# Mutating a helical minibinder against a DUF1018 domain-containing protein

The target was a DUF1018 domain-containing protein from Eubacteriales.

Target sequence: MMITNGQISKIYILVKETGLNNDILHDLIKAMFNKTSLKKLSFIEAGKLIERLGGKNSQENYIKNLEKQLGWVENPERLKGFIKSMFKKDSLKKLTKKEKSKLIEALKNMKGRKQDV

Starting binder sequence: MDERLQKILDEFVAIDMGIDKAIEKIAKEHNLSEETTEKMLEANDKAFEKLMEEAIDLLREHFKKEEEQQ

This is the structural model for those sequences.
């Protein structure tokens, strides 16, 4: 059974609610299912994607992925320092949903600037 | 507010699925290549994703203004 219209609209809503975007959505679809189009997901695959997007820590999981892409895995104090500088808080878990969304945008911008070098 | 947003977006998705079917019908009727048909479907998908992204922001802003006027 293929993805339903209700699952499609729910996914786009969740993308916005979690501070993600369509580029990140496509990254998740490719990583999880090796597919390029949301419309080609099965009903079961779409349910798994909805669970991933709507689950606790969805933003934190994506932030950890950005840490890896930036090469910060070996130095976790870098993210802590960045959070303290930007939000005056000492841990990722203390950030609100809105603050986590701003952190994601900032980390993506840093990744893009790194690629320009 | 999410329920109203979901209903409106479901209507957009239903229309877009109809557009996909129309593209496939037109491609079959005019004997368009599989490559051309796929490119047209991809172009529609990109446009639709942009529409959904913007519609969510605009609808939430609209609903917020309604609440402030009540």
């Amino acid at each position: 059974m293929m993805i339903t219209n209700g699952q499609i609209s729910k996914i786009y809503i969740l993308v916005k609610e979690t501070g993600l975007n369509n580029d990140i959505l496509h990254d998740l679809i490719k990583a999880m299912f090796n597919k390029t189009s949301l419309k080609k997901l099965s009903f079961i695959e779409a349910g798994k994607l909805i669970e991933r997007l709507g689950g606790k820590n969805s933003q934190e999981n994506y932030i950890k992925n950005l840490e890896k892409q930036l090469g910060w895995v070996e130095n976790p104090e870098r993210l802590k320092g960045f959070i303290k500088s930007m939000f005056k808080k000492d841990s990722l878990k203390k950030l609100t949903k809105k603050e986590k969304s701003k952190l994601i945008e900032a980390l993506k911008n840093m990744k893009g600037r790194k690629q320009d070098v | 507010m999410d329920e109203r947003l979901q209903k409106i977006l479901d209507e957009f998705v239903a229309i877009d699925m109809g557009i996909d079917k129309a593209i496939e019908k037109i491609a079959k009727e005019h004997n368009l290549s599989e490559e051309t048909t796929e490119k047209m479907l991809e172009a529609n998908d990109k446009a639709f994703e942009k529409l959904m992204e913007e519609a969510i922001d605009l609808l939430r802003e609209h609903f917020k203004k309604e609440e402030e006027q009540q």

All structures and effects on binding here were computed predictions, plausible but not measured.

## The target's Ser9 and Glu17

Step 1. Valine 13 to isoleucine with arginine 60 to glutamine: predicted unfavorable, so the starting design remained the incumbent. On binder helix 1, Ile13 lay against the target's Asn5, Ile8 and Ser9, as valine had. On helix 2, Gln60 gave up the arginine's salt bridge to the target's Glu17. Either the extra bulk or the lost charge pair could have been responsible.

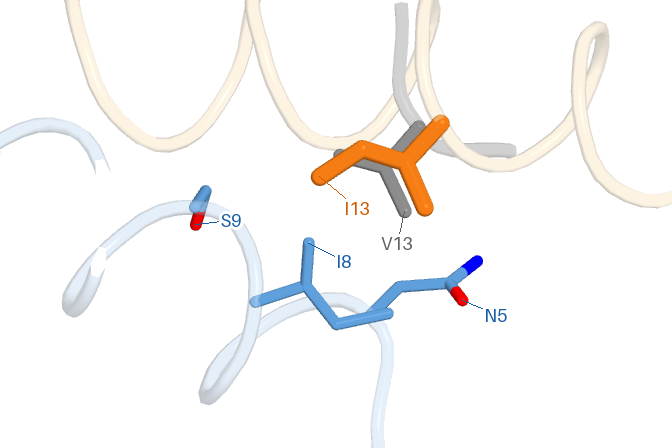
Valine 13 to isoleucine, with the old side chain in gray, the new in orange and the target's Asn5, Ile8 and Ser9 in blue. Dashes in these pictures mark polar contacts in a single prediction; some don't hold up in repeat predictions, and the text doesn't count them.

Step 2. When aspartate 10 to glycine was applied to helix 1, predicted binding stayed about flat, and the incumbent stood. The aspartate had hydrogen-bonded to the target's Ser9, whereas glycine only grazed Ser9 and Asn5. That bond apparently contributed little.

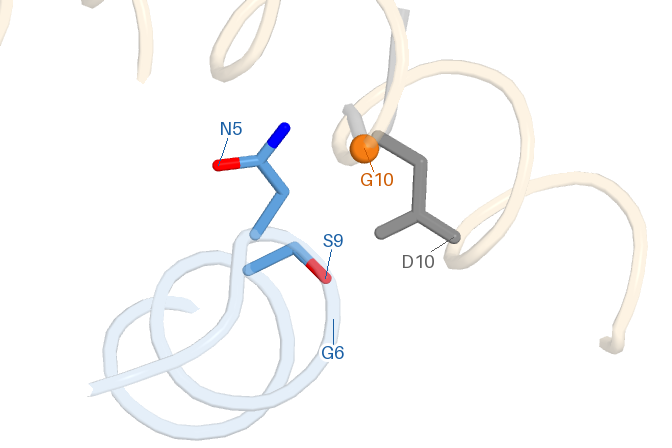
Aspartate 10 to glycine beside the target's Asn5, Gly6 and Ser9.

## The patch around the target's Tyr12 and Lys16

Step 3. The variant carried glutamate 49 to aspartate and glutamate 53 to aspartate; predicted affinity increased, and it became the incumbent. On helix 2, Asp49 kept the hydrogen bonds to the target's Tyr12 and His26 and the backbone hydrogen bond with Asn22, while its packing moved from the rings to Asn22. The binder's Asp53 formed a salt bridge with the target's Lys16, which glutamate had only brushed.

Nearby, the binder's Asp45 gained a hydrogen bond to the target's Ser37, and the binder's Phe48 settled against the target's Tyr12. Shorter acids may have let this helix seat better, though neither mutation could be credited alone.

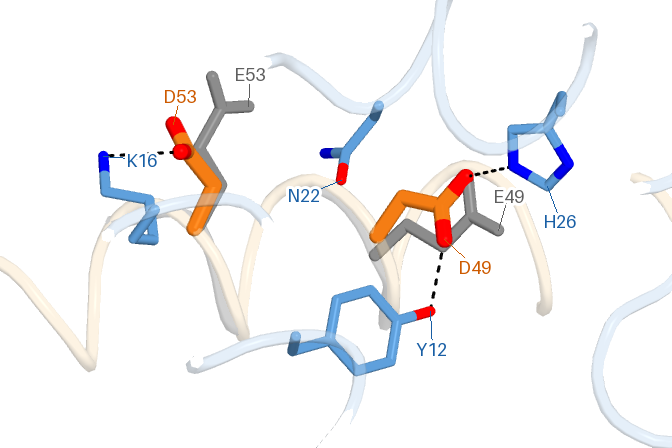
Glutamates 49 and 53 to aspartate among the target's Tyr12, Lys16, Asn22 and His26.

## From the target's Gly6 to Lys39

Step 4. Introducing glutamine 6 to glutamate, aspartate 16 to glutamate and glutamate 38 to aspartate left modelled affinity essentially unchanged, and none was kept. The binder's Gln6 had hydrogen-bonded to the target's Gly6 backbone and Ser9 and rested on Lys10 and Ile13; glutamate hardly reached this surface. The binder's Glu16 retained a salt bridge to the target's Lys39, while binder residue 38 lost its bridge to the target's Lys40. The lost contacts seemed dispensable, or were offset by added packing on Lys39.

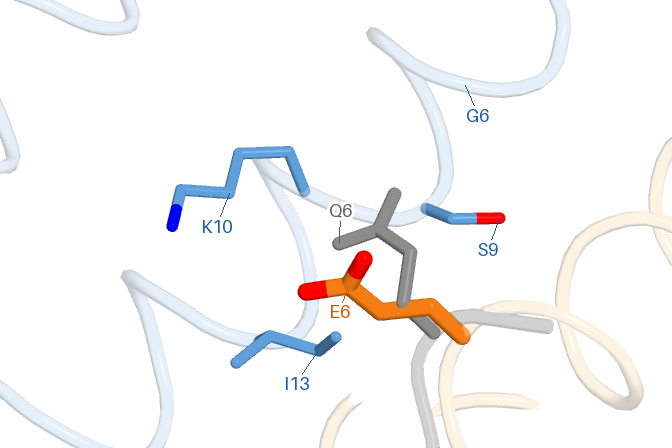
Glutamine 6 to glutamate near the target's Gly6, Ser9, Lys10 and Ile13.

Step 5. Aspartate 16 to serine: computed as favorable, and carried forward. This helix 1 position traded its salt bridge with the target's Lys39 for a hydrogen bond. The binder's Phe48 gained packing against the target's Ile8 and Lys39, while contacts around the target's Ser9 mostly loosened. The binder's Asp20 and Asp45 already paired with that lysine, so a small neutral side chain may have eased crowding among the acids.

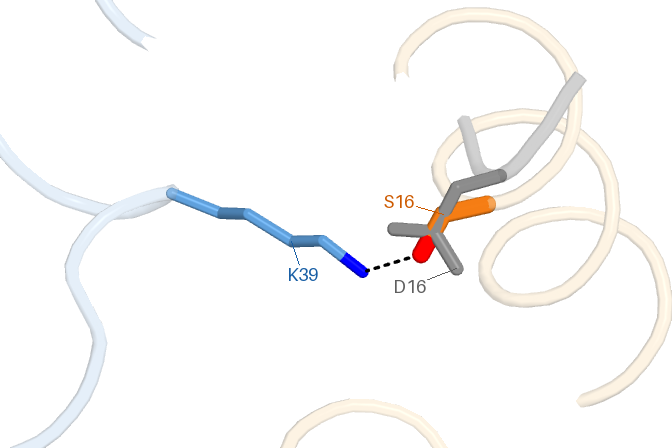
Aspartate 16 to serine next to the target's Lys39.

## Along the target helix from Gly6 to Lys16

Step 6. With glutamine 6 to asparagine applied, expected binding stayed level, and glutamine was retained. The shorter amide lost the hydrogen bond to the target's Gly6 backbone and only skimmed Ser9 and Ile13. As in step 4, that bond appeared optional.

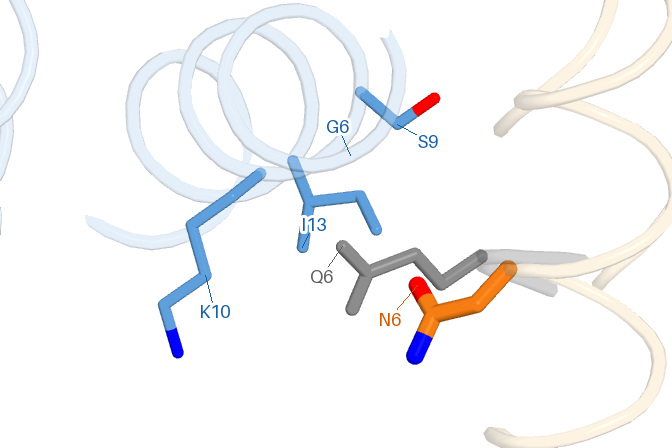
Glutamine 6 to asparagine facing the target's Gly6, Ser9, Lys10 and Ile13.

Step 7. The variant was aspartate 57 to asparagine; predicted affinity roughly matched the incumbent, which stayed. On helix 2, a salt bridge to the target's Lys16 became a hydrogen bond. A neutral partner probably sufficed because the binder's Asp53 still supplied a countercharge.

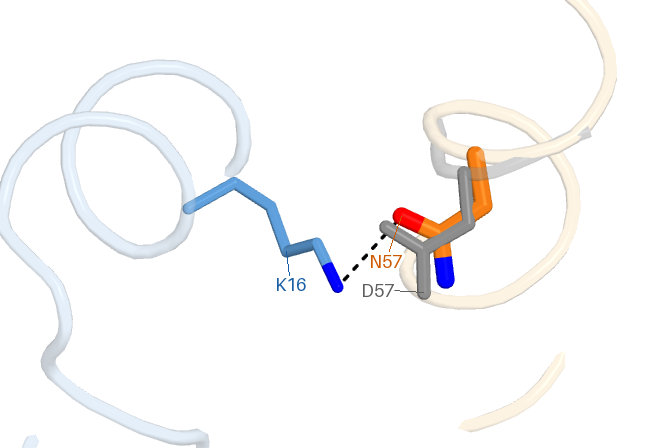
Aspartate 57 to asparagine beside the target's Lys16.

## The target's Lys39 and Ile13

Step 8. Introducing aspartate 2 to asparagine and methionine 17 to lysine sharply decreased predicted affinity, and both were dropped. Binder position 2 had no lasting contact before or after. The binder's Met17 had lain against the target's Lys39, but lysine scarcely met it, and the binder shifted on the target. Repulsion between the lysines was one possible cause, although the paired mutations left this open.

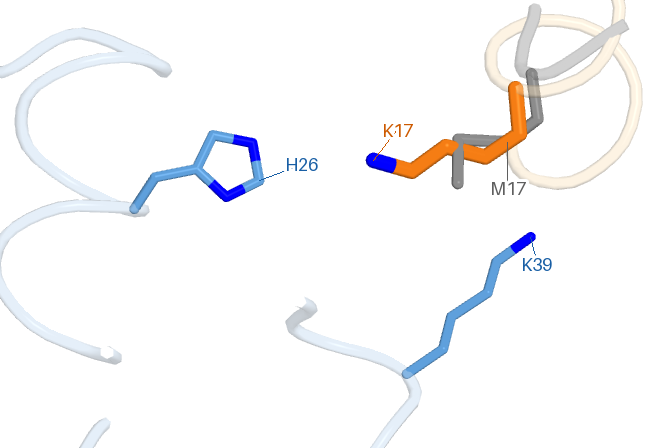
Methionine 17 to lysine near the target's His26 and Lys39, with the old binder laid onto the new pose.

Step 9. Leucine 9 to phenylalanine, alanine 14 to glycine and aspartate 20 to asparagine: unfavorable in the prediction, and discarded. The binder's Phe9 still covered the target's Ile13, and binder position 14 remained only marginally in touch with the target's Asn5. The binder's Asn20 lost the salt bridge to the target's Lys39, and the binder's Phe48 came away from the target's Ile8 and Lys39. The missing charge was a plausible cause, but so were the bulkier ring and glycine's tendency to loosen a helix.

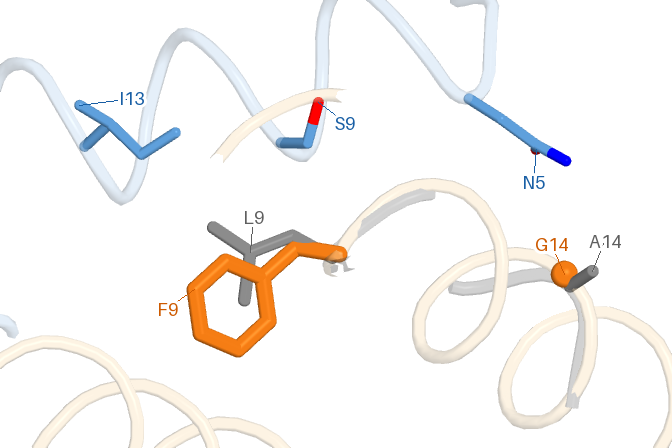
Leucine 9 to phenylalanine and alanine 14 to glycine opposite the target's Asn5, Ser9 and Ile13.

Step 10. When glutamine 6 to leucine and aspartate 45 to alanine were applied, computed binding went down, and the incumbent held. Leucine kept contact with the target's Ile13 but could not hydrogen-bond to Gly6. Alanine, on helix 2, lost both the hydrogen bond to the target's Ser37 and the salt bridge to Lys39. Since binder position 6 had already shed its bond without penalty, the loss of Asp45 was the likelier cause.

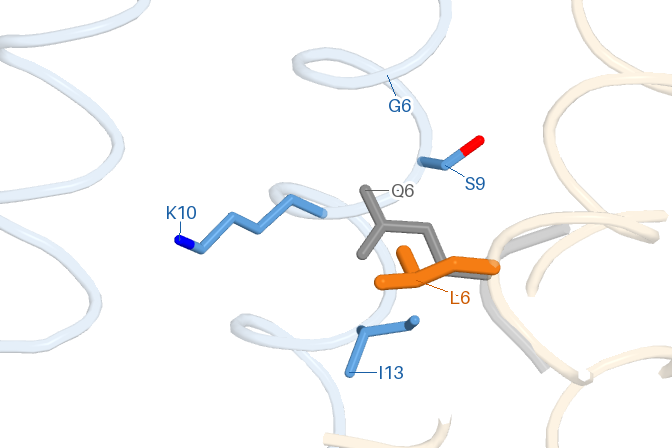
Glutamine 6 to leucine by the target's Gly6, Ser9, Lys10 and Ile13.

Step 11. The variant combined aspartate 2 to asparagine with glutamine 6 to methionine; modelled affinity was on a par with the incumbent, and neither was adopted. The binder's Asn2 made no stable contact. Methionine spread across the target's Ser9, Lys10 and Ile13 in place of bonding to Gly6. The tolerance of Asn2 here suggested that it had not caused the drop in step 8 by itself.

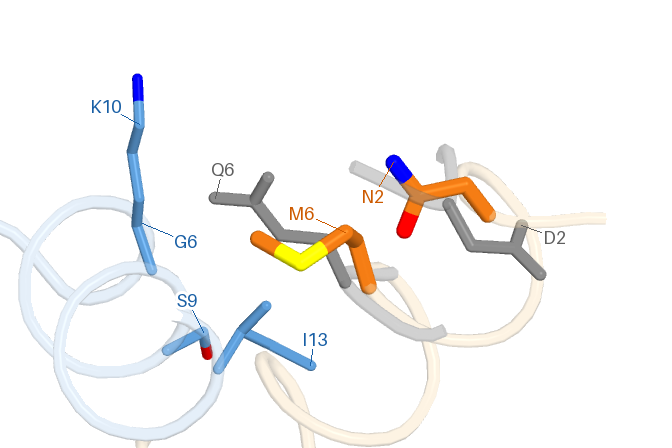
Glutamine 6 to methionine and aspartate 2 to asparagine, with the target's Gly6, Ser9, Lys10 and Ile13.

## Around the target's Ser9, Tyr12 and His26

Step 12. Introducing glutamine 6 to asparagine, aspartate 49 to glutamate and aspartate 53 to glutamate decreased expected affinity, so the incumbent remained. The binder's Glu49 still hydrogen-bonded to the target's His26, but no longer to Tyr12 or Asn22. The binder's Glu53 lost the salt bridge to the target's Lys16. Asparagine again made only glancing contact, but it had been neutral alone in step 6. The result therefore pointed to the longer acids, in agreement with step 3: their charge was the same, but their reach apparently suited this patch less well.

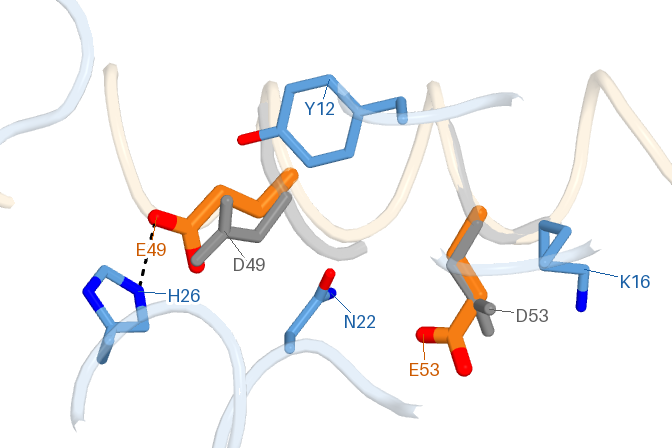
Aspartates 49 and 53 to glutamate among the target's Tyr12, Lys16, Asn22 and His26.

Step 13. Aspartate 10 to asparagine, lysine 25 to alanine and phenylalanine 48 to leucine: predicted favorable, and all three entered the incumbent. The binder's Asn10 kept a hydrogen bond to the target's Ser9, though the backbone one disappeared, and binder position 25 stayed out of contact. The binder's Leu48 met only the target's Tyr12, where phenylalanine had also reached Ile8 and Lys39.

Elsewhere, the binder's Gln6 and Met52 regained contact with the target's Ser9, and the binder's Asp20 added packing on the target's Lys39. A smaller residue at 48 may have let its neighbors settle, but the contacts did not single out any one mutation.

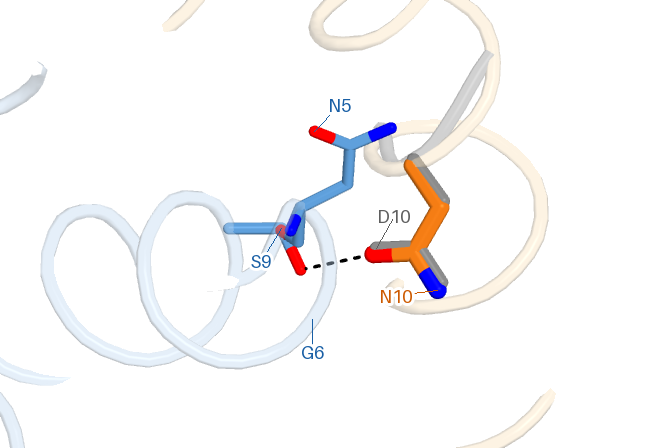
Aspartate 10 to asparagine beside the target's Asn5, Gly6 and Ser9.

## The rim of the interface and the outer surface

Step 14. With glutamine 6 to methionine applied alone, predicted binding held steady, and the mutation was not kept. Hydrogen bonds to the target's Gly6 and Ser9 gave way to packing on Ser9, while contact with Ile13 persisted. Polar and nonpolar contacts seemed about equally useful here.

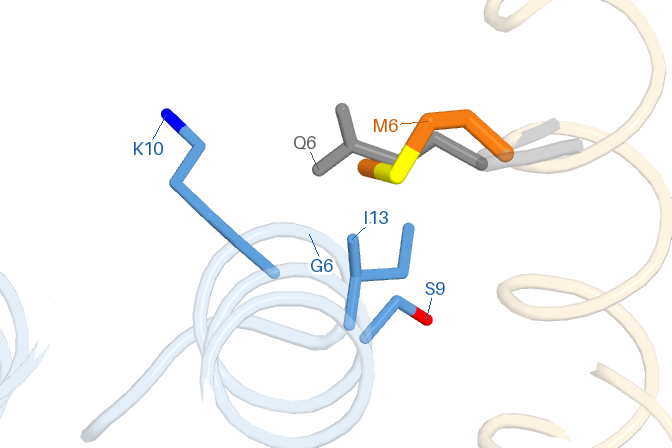
Glutamine 6 to methionine against the target's Gly6, Ser9, Lys10 and Ile13.

Step 15. The variant was glutamate 29 to valine; computed affinity about matched the incumbent, which was retained. Neither side chain at this helix 1 position engaged the target, which probably explained the indifference despite small contact changes along helix 2.

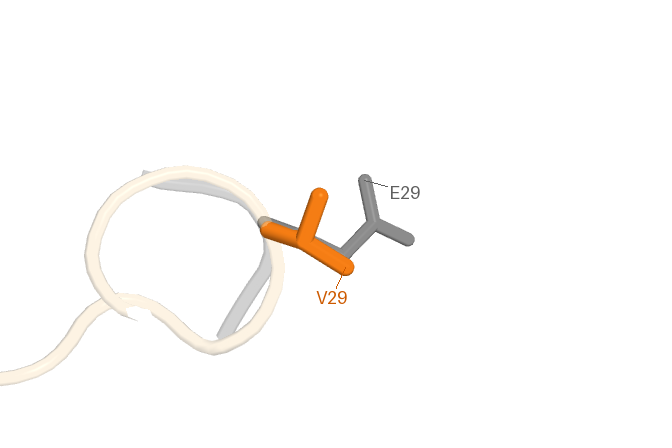
Glutamate 29 to valine, with no target residue near enough to be drawn.

Step 16. Introducing glutamine 6 to methionine and arginine 60 to threonine left predicted affinity much the same, and both were set aside. Methionine again swapped hydrogen bonds for packing along the target's Ser9, Lys10 and Ile13. Threonine lost the salt bridge to the target's Glu17 at no evident cost. This turned suspicion for step 1 toward the isoleucine at binder position 13, although both the background and the replacement for arginine differed.

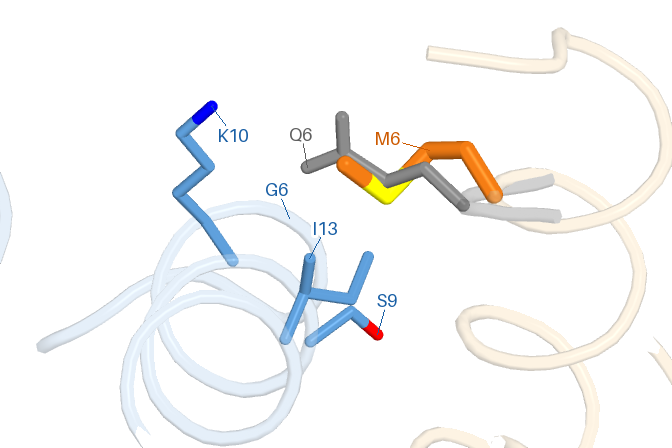
Glutamine 6 to methionine alongside the target's Gly6, Ser9, Lys10 and Ile13.

Step 17. Methionine 17 to lysine: no appreciable predicted effect, and methionine stayed. The side chain left the target's Lys39, hydrogen-bonded to the target's Ile3 backbone and Asn5, and leaned on Asn5. These new partners may have compensated for the lost packing. The same mutation had accompanied a large drop in step 8, so its effect apparently depended on the surrounding sequence.

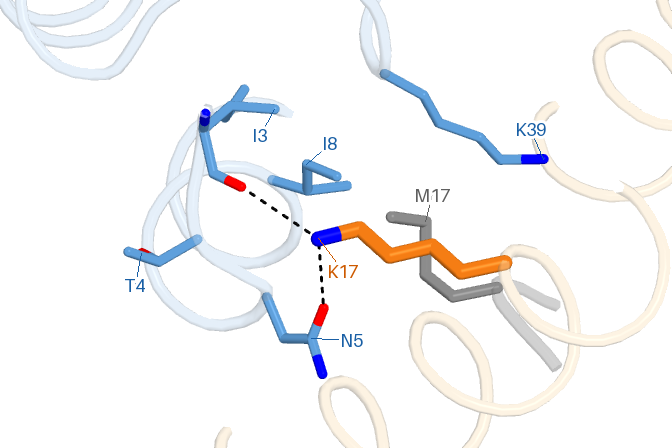
Methionine 17 to lysine among the target's Ile3, Thr4, Asn5, Ile8 and Lys39.

## The whole interface

The best design was the incumbent from step 13, predicted to be far better than the start and with a confidently modelled interface. It carried Asp49 and Asp53 from step 3, Ser16 from step 5, and Asn10, Ala25 and Leu48 from step 13.

Final binder sequence: MDERLQKILNEFVAISMGIDKAIEAIAKEHNLSEETTEKMLEANDKALDKLMDEAIDLLREHFKKEEEQQ

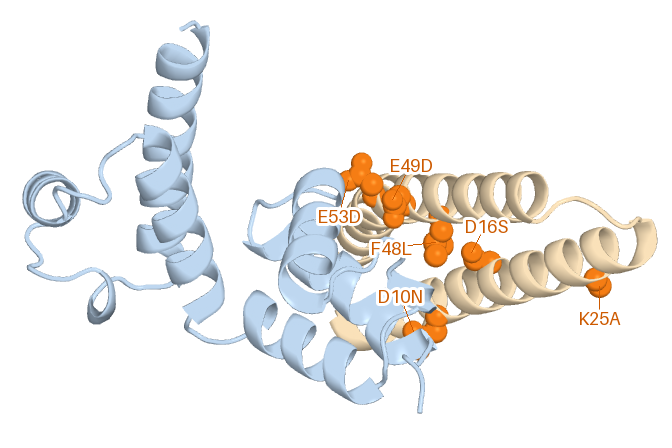
The final complex, with the target in pale blue, the binder in pale orange and side chains that differ from the start as orange spheres.

The predictions favored short acids at binder positions 49 and 53, the first meeting the target's Tyr12, Asn22 and His26 and the second pairing with its Lys16. Around the target's Lys39, they favored the binder's Asp20 and Asp45 with a small, neutral hydrogen-bonding partner at 16. Nonpolar binder residues covered the target helix between Asn5 and Lys16: Leu5, Leu9 and Val13 from helix 1, and Leu48, Met52 and Ile56 from helix 2. None of these was mutated alone, so their importance rested mainly on the modelled contacts.

Binder positions 6, 10, 29, 57 and 60 each tolerated at least one substitution and appeared less demanding. The predictions argued against lengthening both 49 and 53 to glutamate. Less firmly, because the mutations came in combinations, they argued against neutralizing Asp20 or Asp45, enlarging Leu9 or Val13, or placing glycine at 14. At binder position 17, methionine was a safer choice than lysine.